Mutating a nanobody against a DUF465 protein

The starting design was a 117-residue nanobody, modelled against a helical face of a DUF465 domain-containing protein from a Gammaproteobacteria bacterium. Its three CDR loops and part of its framework met the target.

Target sequence: MSKAKPDPIHHRIRHLVSRFPDREEIIRKLHVTNVNFEALCDRYHQVSEEIEGLHRQGGAAVEDIDALKHRRAALEEELMGMMSAGTRI

Starting nanobody: QVQLAESGGGLVQPGGSLRLSCSASGGIFRIVLMGWYRQAPGKQRELVASILASPSGSTNYADSVKGRFTISRDNVEKRVYLEMNNLKPEDTAVYYCNAENSFGQYWGQGTQVTVSS

Folding the sequences together gives this model.
């Protein structure tokens, strides 16, 4: 019996897939084929990890978390636009 | 890769107004967010305001400036503005323009705002 193969991009896209669970196939396709999408995914992952880290620390300033959330929203809107354009091909 | 140029800083009395401007040039990837940060001596750099590049134009403000400052964007000219009203001495800082694209955040050189009688 074989174990499932390691999924090298799973960690890098986990936050985005969690946000858009019905889009995993197009997310994986664009991650491999579009360097700009790959870079945006990495930034989205980084910002998402920063938000989680501040929540774990406790005592983080609300404004710092809100600033990160606003950056994440900007990245989300760009990623959503690319996912929509990708489905039209 | 992205170059930012700020203008509009200066010396103003308490209660006065200033308008900061920032233009973005260069870079091959779309800017997704622009905004303003500030840093007073001995303090950490803090967000003042930011605005999404998308048509929604969603904004975020620091609590200390809500109701006094307004961020806006000119999509045609790729500029961002910060209208600062009812300025207080605690608003004294170097103000930095900020932009973000897929490859990182970019910063201007900063413009000094001084609020003093």
């Amino acid at each position: 019996m074989s174990k499932a193969k390691p999924d090298p991009i799973h960690h890098r896209i986990r936050h985005l897939v969690s946000r858009f669970p019905d889009r995993e196939e197009i997310i994986r396709k664009l991650h491999v084929t579009n360097v700009n999408f790959e870079a945006l995914c990495d930034r989205y992952h980084q910002v998402s990890e920063e938000i989680e880290g501040l929540h774990r620390q406790g005592g983080a300033a609300v404004e710092d978390i809100d600033a990160l959330k606003h950056r994440r929203a900007a990245l989300e809107e760009e990623l959503m636009g690319m996912m929509s354009a990708g489905t039209r091909i | 890769q992205v170059q930012l140029a700020e203008s509009g800083g200066g010396l103003v009395q308490p209660g006065g107004s200033l308008r900061l401007s920032c233009s973005a040039s260069g870079g091959i990837f779309r800017i997704v967010l622009m905004g303003w940060y500030r840093q007073a001596p001995g303090k950490q750099r803090e967000l003042v305001a930011s605005i999404l590049a998308s048509p929604s134009g969603s904004t975020n403000y620091a609590d200390s400036v809500k109701g006094r400052f307004t961020i806006s964007r000119d999509n045609v000219e790729k500029r961002v503005y910060l209208e600062m009203n009812n300025l207080k001495p605690e608003d004294t800082a170097v103000y930095y323009c900020n932009a973000e694209n897929s490859f990182g955040q970019y910063w201007g050189q900063g413009t000094q705002v001084t609020v003093s009688s």

Residues are numbered sequentially along each chain, not by an antibody scheme. CDR1 reached the target's Asn36, Arg71, Ala74 and Glu78, while CDR2 covered its His70, Ala74 and Glu77. CDR3 lay against target residues Asn36, Ala39, Leu40, Arg43 and Arg71, and the framework met Glu63, Ala67 and His70.

All structures and effects described here are computational predictions, untested by experiment. Each step began from the parent sequence, meaning the best design up to that point.

In CDR3, p.Gly104Leu was predicted to weaken binding greatly. Glycine had only grazed the target's Arg43, and leucine found no lasting partner. Contacts shifted elsewhere, with CDR1 losing its packing against target Asn36 and Glu78, which suggested that the added bulk disturbed the wider fit.

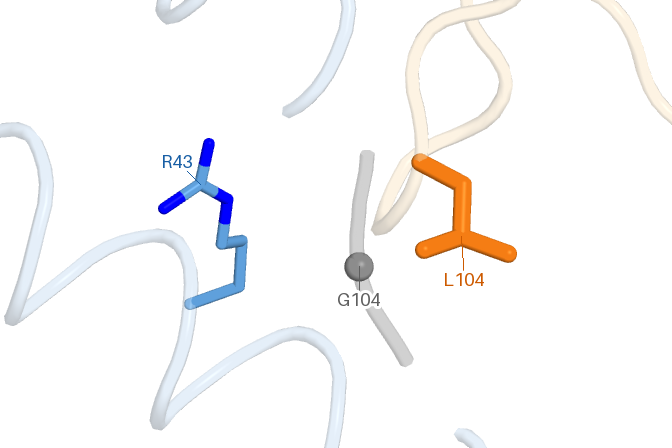
The p.Gly104Leu mutation near Arg43, with the old residue in gray, the new one in orange and the target in blue. Only one of the repeated predictions is pictured each time, with dashes for its possible hydrogen bonds; the text goes by what most predictions agree on, which may be fewer bonds.

With p.Leu33Thr/p.Leu52Phe, computed binding went down sharply. The leucines had together covered the target's His70, Arg71, Ala74 and Glu77, and the variant could not be placed reliably. Either the small, polar threonine or the bulky phenylalanine could have spoiled that packing.

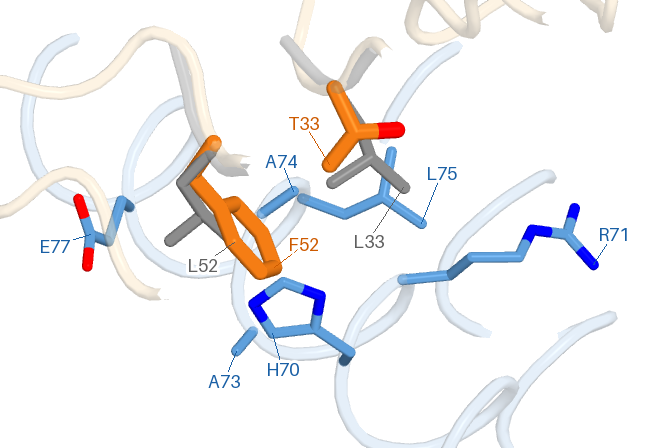
The p.Leu33Thr/p.Leu52Phe variant laid onto the parent's pose, near target His70, Arg71, Ala74 and Glu77.

The pair p.Ser102Glu/p.Phe103Ala also lowered computed binding steeply. Serine had hydrogen-bonded to the target's Asn36 and touched Leu40, while phenylalanine rested on Ala39. No dependable arrangement emerged. A long, charged glutamate may have suited the serine's site poorly, but its effect was not isolated.

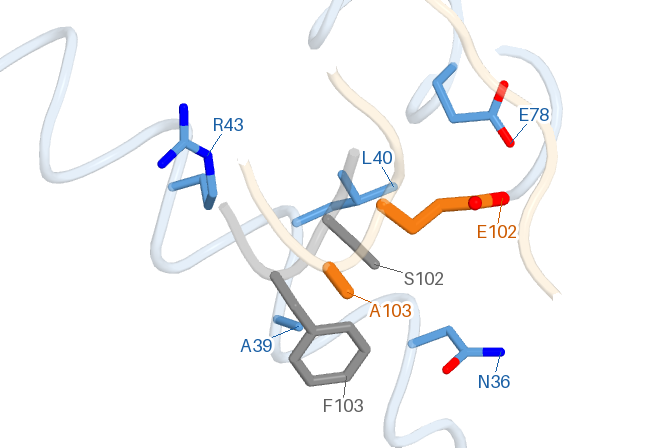
The p.Ser102Glu/p.Phe103Ala mutations beside target Asn36, Ala39, Leu40 and Arg43.

Next, p.Phe103Leu/p.Gly104Gln was predicted to weaken binding severely. It removed the ring lying on the target's Ala39 and added a side chain near Arg43. The modelled complex became too uncertain to reveal new contacts.

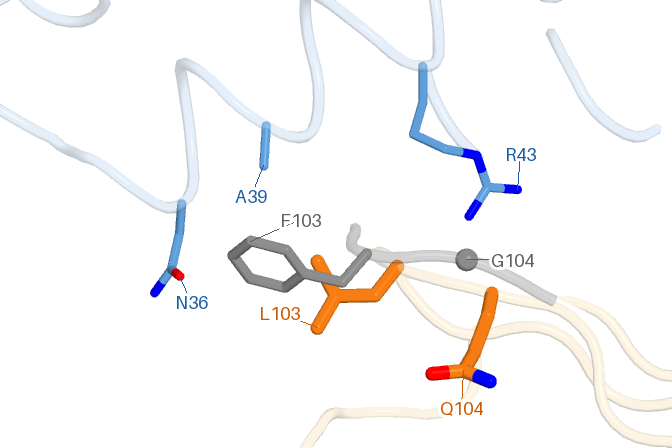
The p.Phe103Leu/p.Gly104Gln mutations with target Asn36, Ala39 and Arg43.

On its own, p.Gly104Tyr sent computed binding far down and left the nanobody's position unresolved. Glycine allows tight spacing and unusual backbone angles, either of which may have mattered more than its faint contact with the target's Arg43.

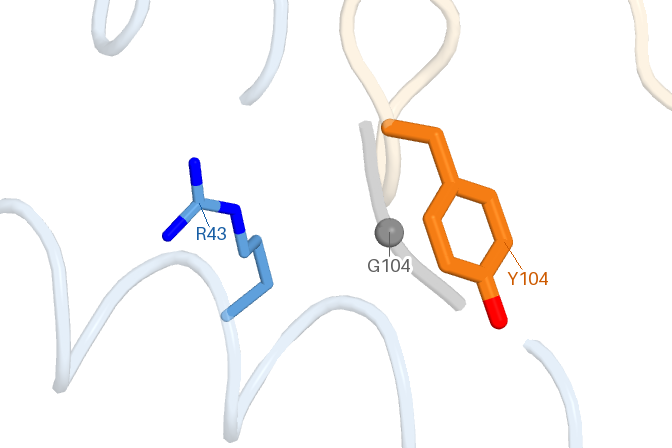
The p.Gly104Tyr mutation beside target Arg43.

In CDR1, p.Phe29Ile left computed binding about the same. Phenylalanine had leaned on the target's Asn36, whereas isoleucine hardly reached it, and the nanobody's Ser102 lost its hydrogen bond there. Those contacts seemed dispensable, and the starting design remained the parent sequence.

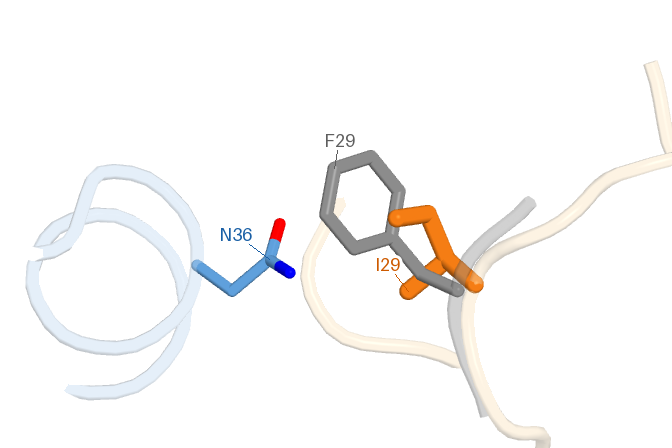
The p.Phe29Ile mutation beside target Asn36.

In CDR2, p.Leu52Val was predicted to strengthen binding. Valine kept leucine's packing against the target's His70 and Ala74 but gave up Glu77. A compact side chain branching close to the backbone may have fitted this helix surface better. The variant became the parent sequence.

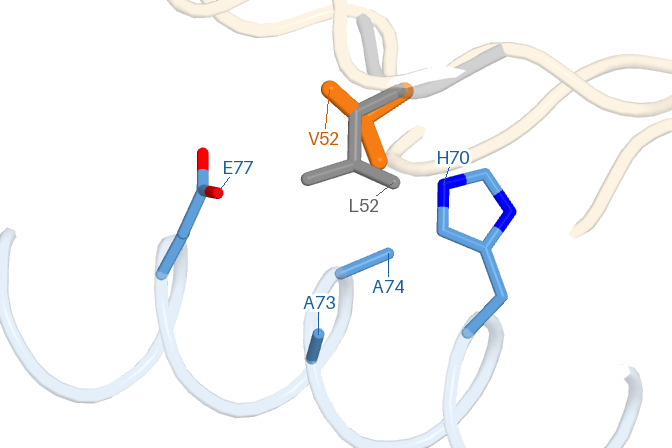
The p.Leu52Val mutation among target His70, Ala73, Ala74 and Glu77.

Computed binding fell heavily with p.Phe29Asn/p.Ser50Lys. This step replaced both the ring against the target's Asn36 and the serine hydrogen-bonded to His70, and no trustworthy complex resulted. Lysine was plausibly too long for the site, though either mutation could have contributed.

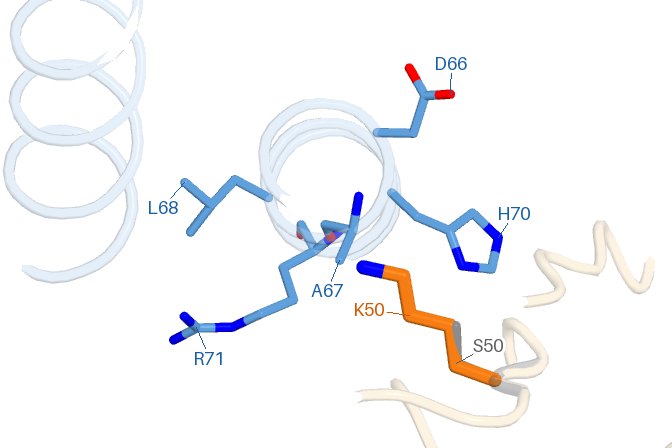
The p.Ser50Lys mutation laid onto the parent's pose, near target Asp66, Ala67 and His70.

Shortening an acidic side chain through p.Glu100Asp was predicted to weaken binding. Aspartate kept glutamate's salt bridges to the target's Arg43 and Arg71 and added packing against Arg71, which also gained hydrogen bonds from the nanobody's Tyr37 and Gln105. The contacts did not explain the decline.

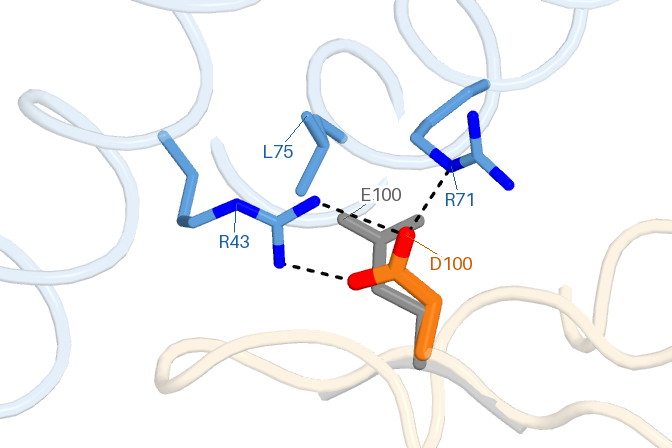
The p.Glu100Asp mutation with target Arg43, Arg71 and Leu75.

The p.Gly104Phe step brought a large drop in computed binding. With a ring replacing the glycine near the target's Arg43, the nanobody had no clear placement. Alongside leucine and tyrosine, this suggested that the position could not accommodate bulk.

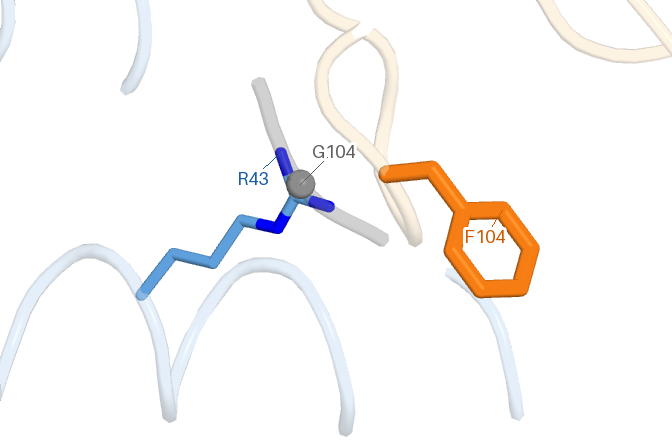
The p.Gly104Phe mutation beside target Arg43.

Adding a methyl group with p.Ser102Thr was predicted to weaken binding greatly. Serine had hydrogen-bonded to the target's Asn36 and nestled against Ala39 and Leu40. Threonine touched Asn36 and Leu40 and made a backbone hydrogen bond to Arg43. Since the Asn36 bond had been lost harmlessly before, crowding seemed a likelier cause than that loss alone.

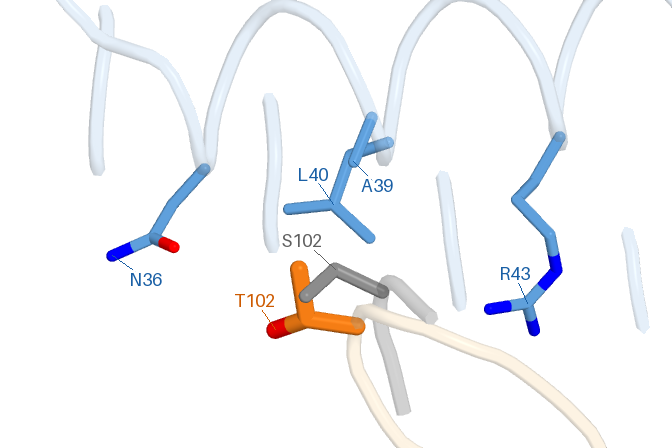
The p.Ser102Thr mutation among target Asn36, Ala39, Leu40 and Arg43.

After p.Ser50Gln/p.Ser58Tyr, computed binding was far lower. Both serines had hydrogen-bonded to the target's His70, and their replacements yielded no reliable complex. Larger side chains probably could not reproduce that close approach, despite carrying polar groups.

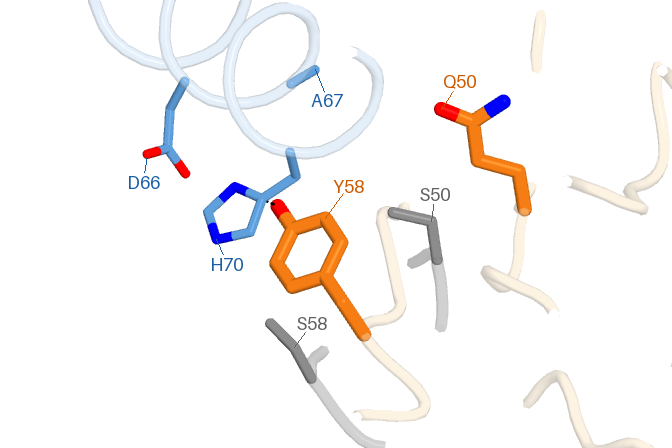
The p.Ser50Gln/p.Ser58Tyr mutations with target Asp66, Ala67 and His70.

With p.Phe103Gly, computed binding went up. Phenylalanine had rested on the target's Ala39, while glycine made no persistent contact, so the contacts offered no explanation. Extra backbone freedom may have let CDR3 settle more comfortably. Gly103 joined Val52 in the parent sequence.

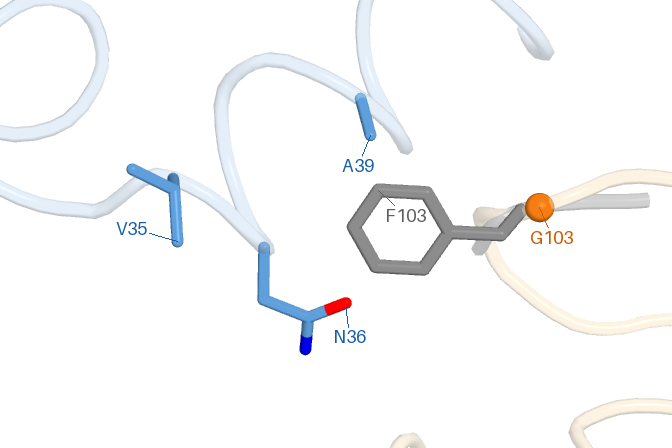
The p.Phe103Gly mutation near target Val35, Asn36 and Ala39.

The combination p.Arg30Asp/p.Gln105Ala was predicted to weaken binding substantially. Aspartate lost arginine's salt bridge to the target's Glu78, and alanine only skimmed Arg43 and Arg71, where glutamine had lain against the latter. Contacts with target Asn36, Glu63 and Glu77 also slipped. Charge repulsion, lost packing or both could have been responsible.

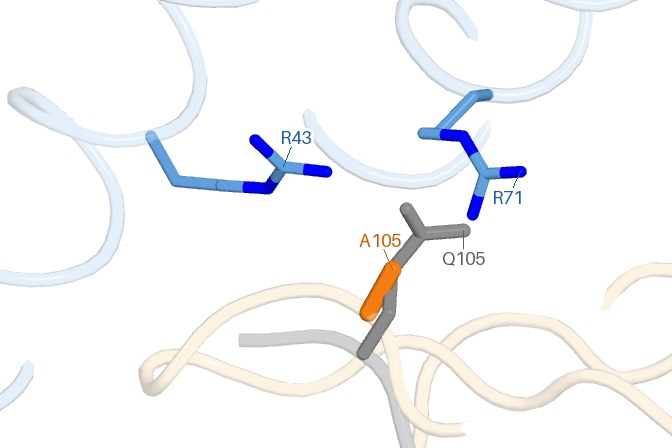
The p.Gln105Ala mutation beside target Arg43 and Arg71.

Computed binding dropped sharply with p.Val52Leu/p.Asn101Asp. Leucine, like valine, touched the target's His70 and Ala74, and position 101 stayed at the fringe near Arg43, while the nanobody's Ser54 lost packing against target Glu77. Undoing the earlier gain probably contributed, but these modest shifts did not explain so large a fall.

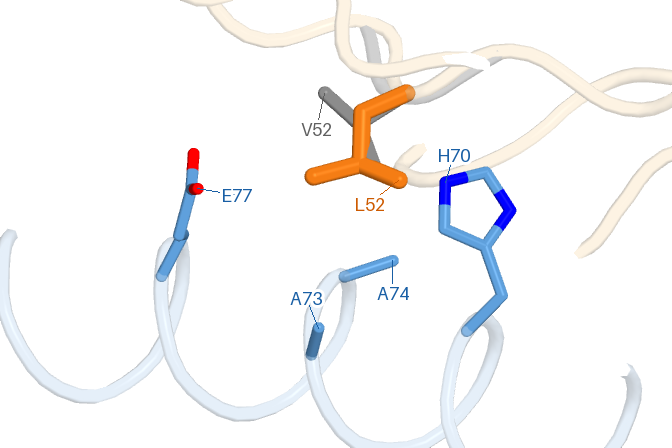
The p.Val52Leu mutation among target His70, Ala73, Ala74 and Glu77.

Taken alone, p.Ser50Lys was predicted to weaken binding severely. It removed the hydroxyl bonded to the target's His70 and again left the complex uncertain. Lysine was thus enough to do the damage, consistent with a site suited to a short polar side chain.

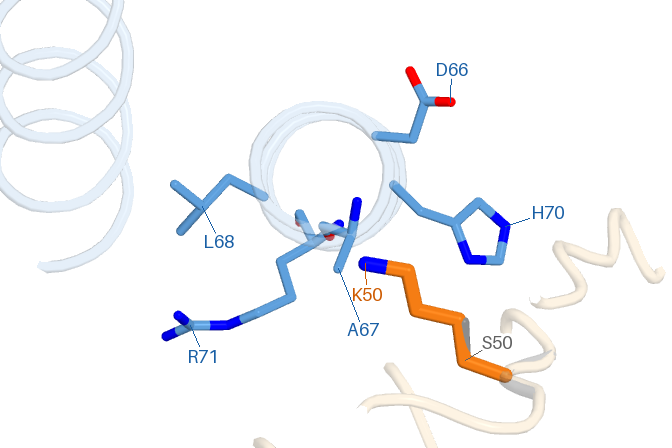
The p.Ser50Lys variant laid onto the parent's pose, near target Asp66, Ala67, His70 and Arg71.

The pair p.Val52Ile/p.Ser54Gly raised computed binding. Isoleucine kept the target's His70 and Ala74 and also reached Ala73. Glycine gave up serine's hydrogen bond to target Glu77, but the nanobody's Pro55 now lay against that glutamate and Ser56 gained a backbone hydrogen bond to it. Broader packing, a resettled loop or both may have helped, and both mutations entered the parent sequence.

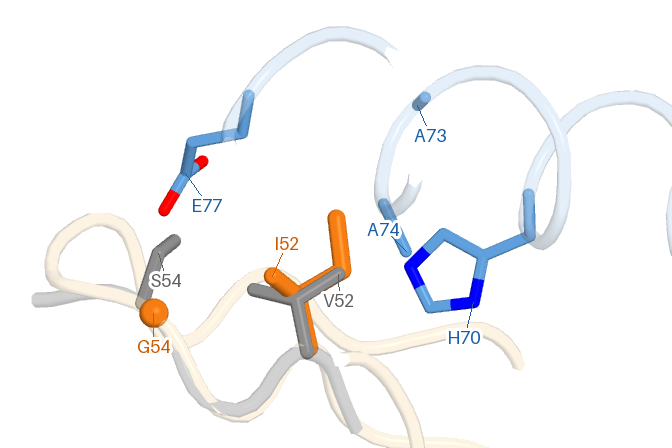
The p.Val52Ile/p.Ser54Gly mutations with target His70, Ala73, Ala74 and Glu77.

With p.Arg30Ser, computed binding was essentially unchanged. Arginine's salt bridge to the target's Glu78 gave way to a glancing contact, suggesting that the bridge contributed little. The parent sequence kept its arginine.

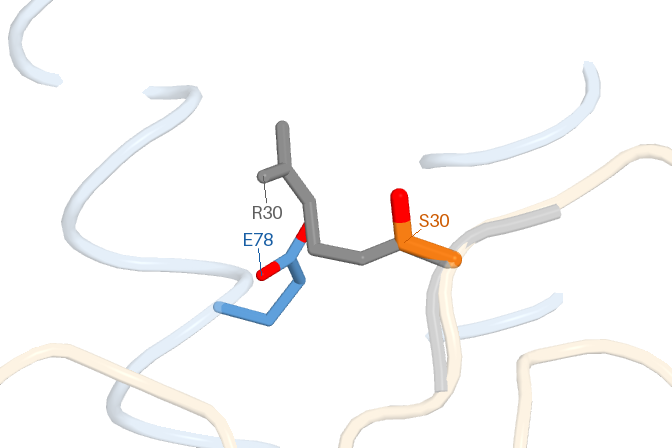
The p.Arg30Ser mutation beside target Glu78.

The best design overall carried p.Leu52Ile/p.Ser54Gly/p.Phe103Gly. It was predicted to bind far more strongly than the starting nanobody, with a confidently modelled interface.

Final nanobody: QVQLAESGGGLVQPGGSLRLSCSASGGIFRIVLMGWYRQAPGKQRELVASIIAGPSGSTNYADSVKGRFTISRDNVEKRVYLEMNNLKPEDTAVYYCNAENSGGQYWGQGTQVTVSS

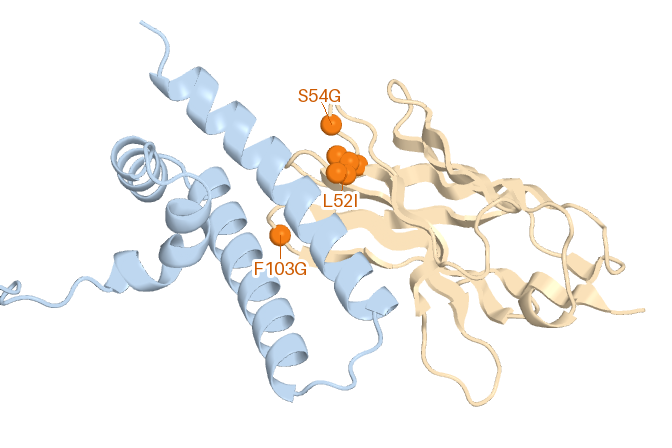
The final complex, with the target pale blue, the nanobody pale orange and the changed side chains as orange spheres.

For this target, the predictions favored a close fit around His70, Ala73 and Ala74. On the nanobody, that meant small hydrogen-bonding serines at positions 50 and 58 and a beta-branched hydrophobic residue at 52, best as isoleucine paired with Gly54, with Pro55 and Ser56 meeting target Glu77. The nanobody's Leu33 and Gln105 stayed against target Arg71, though neither was changed alone. The target's Arg43 and Arg71 were better served by glutamate than aspartate at nanobody position 100, and the adjoining loop did best with Ser102, Gly103 and Gly104.

The predictions argued against lysine at nanobody position 50, threonine at 102 and bulky residues at 104, while tolerating isoleucine at 29 and serine at 30. Overall, they favored compact side chains and flexible loops against these helices, and an added contact did not reliably mean stronger computed binding.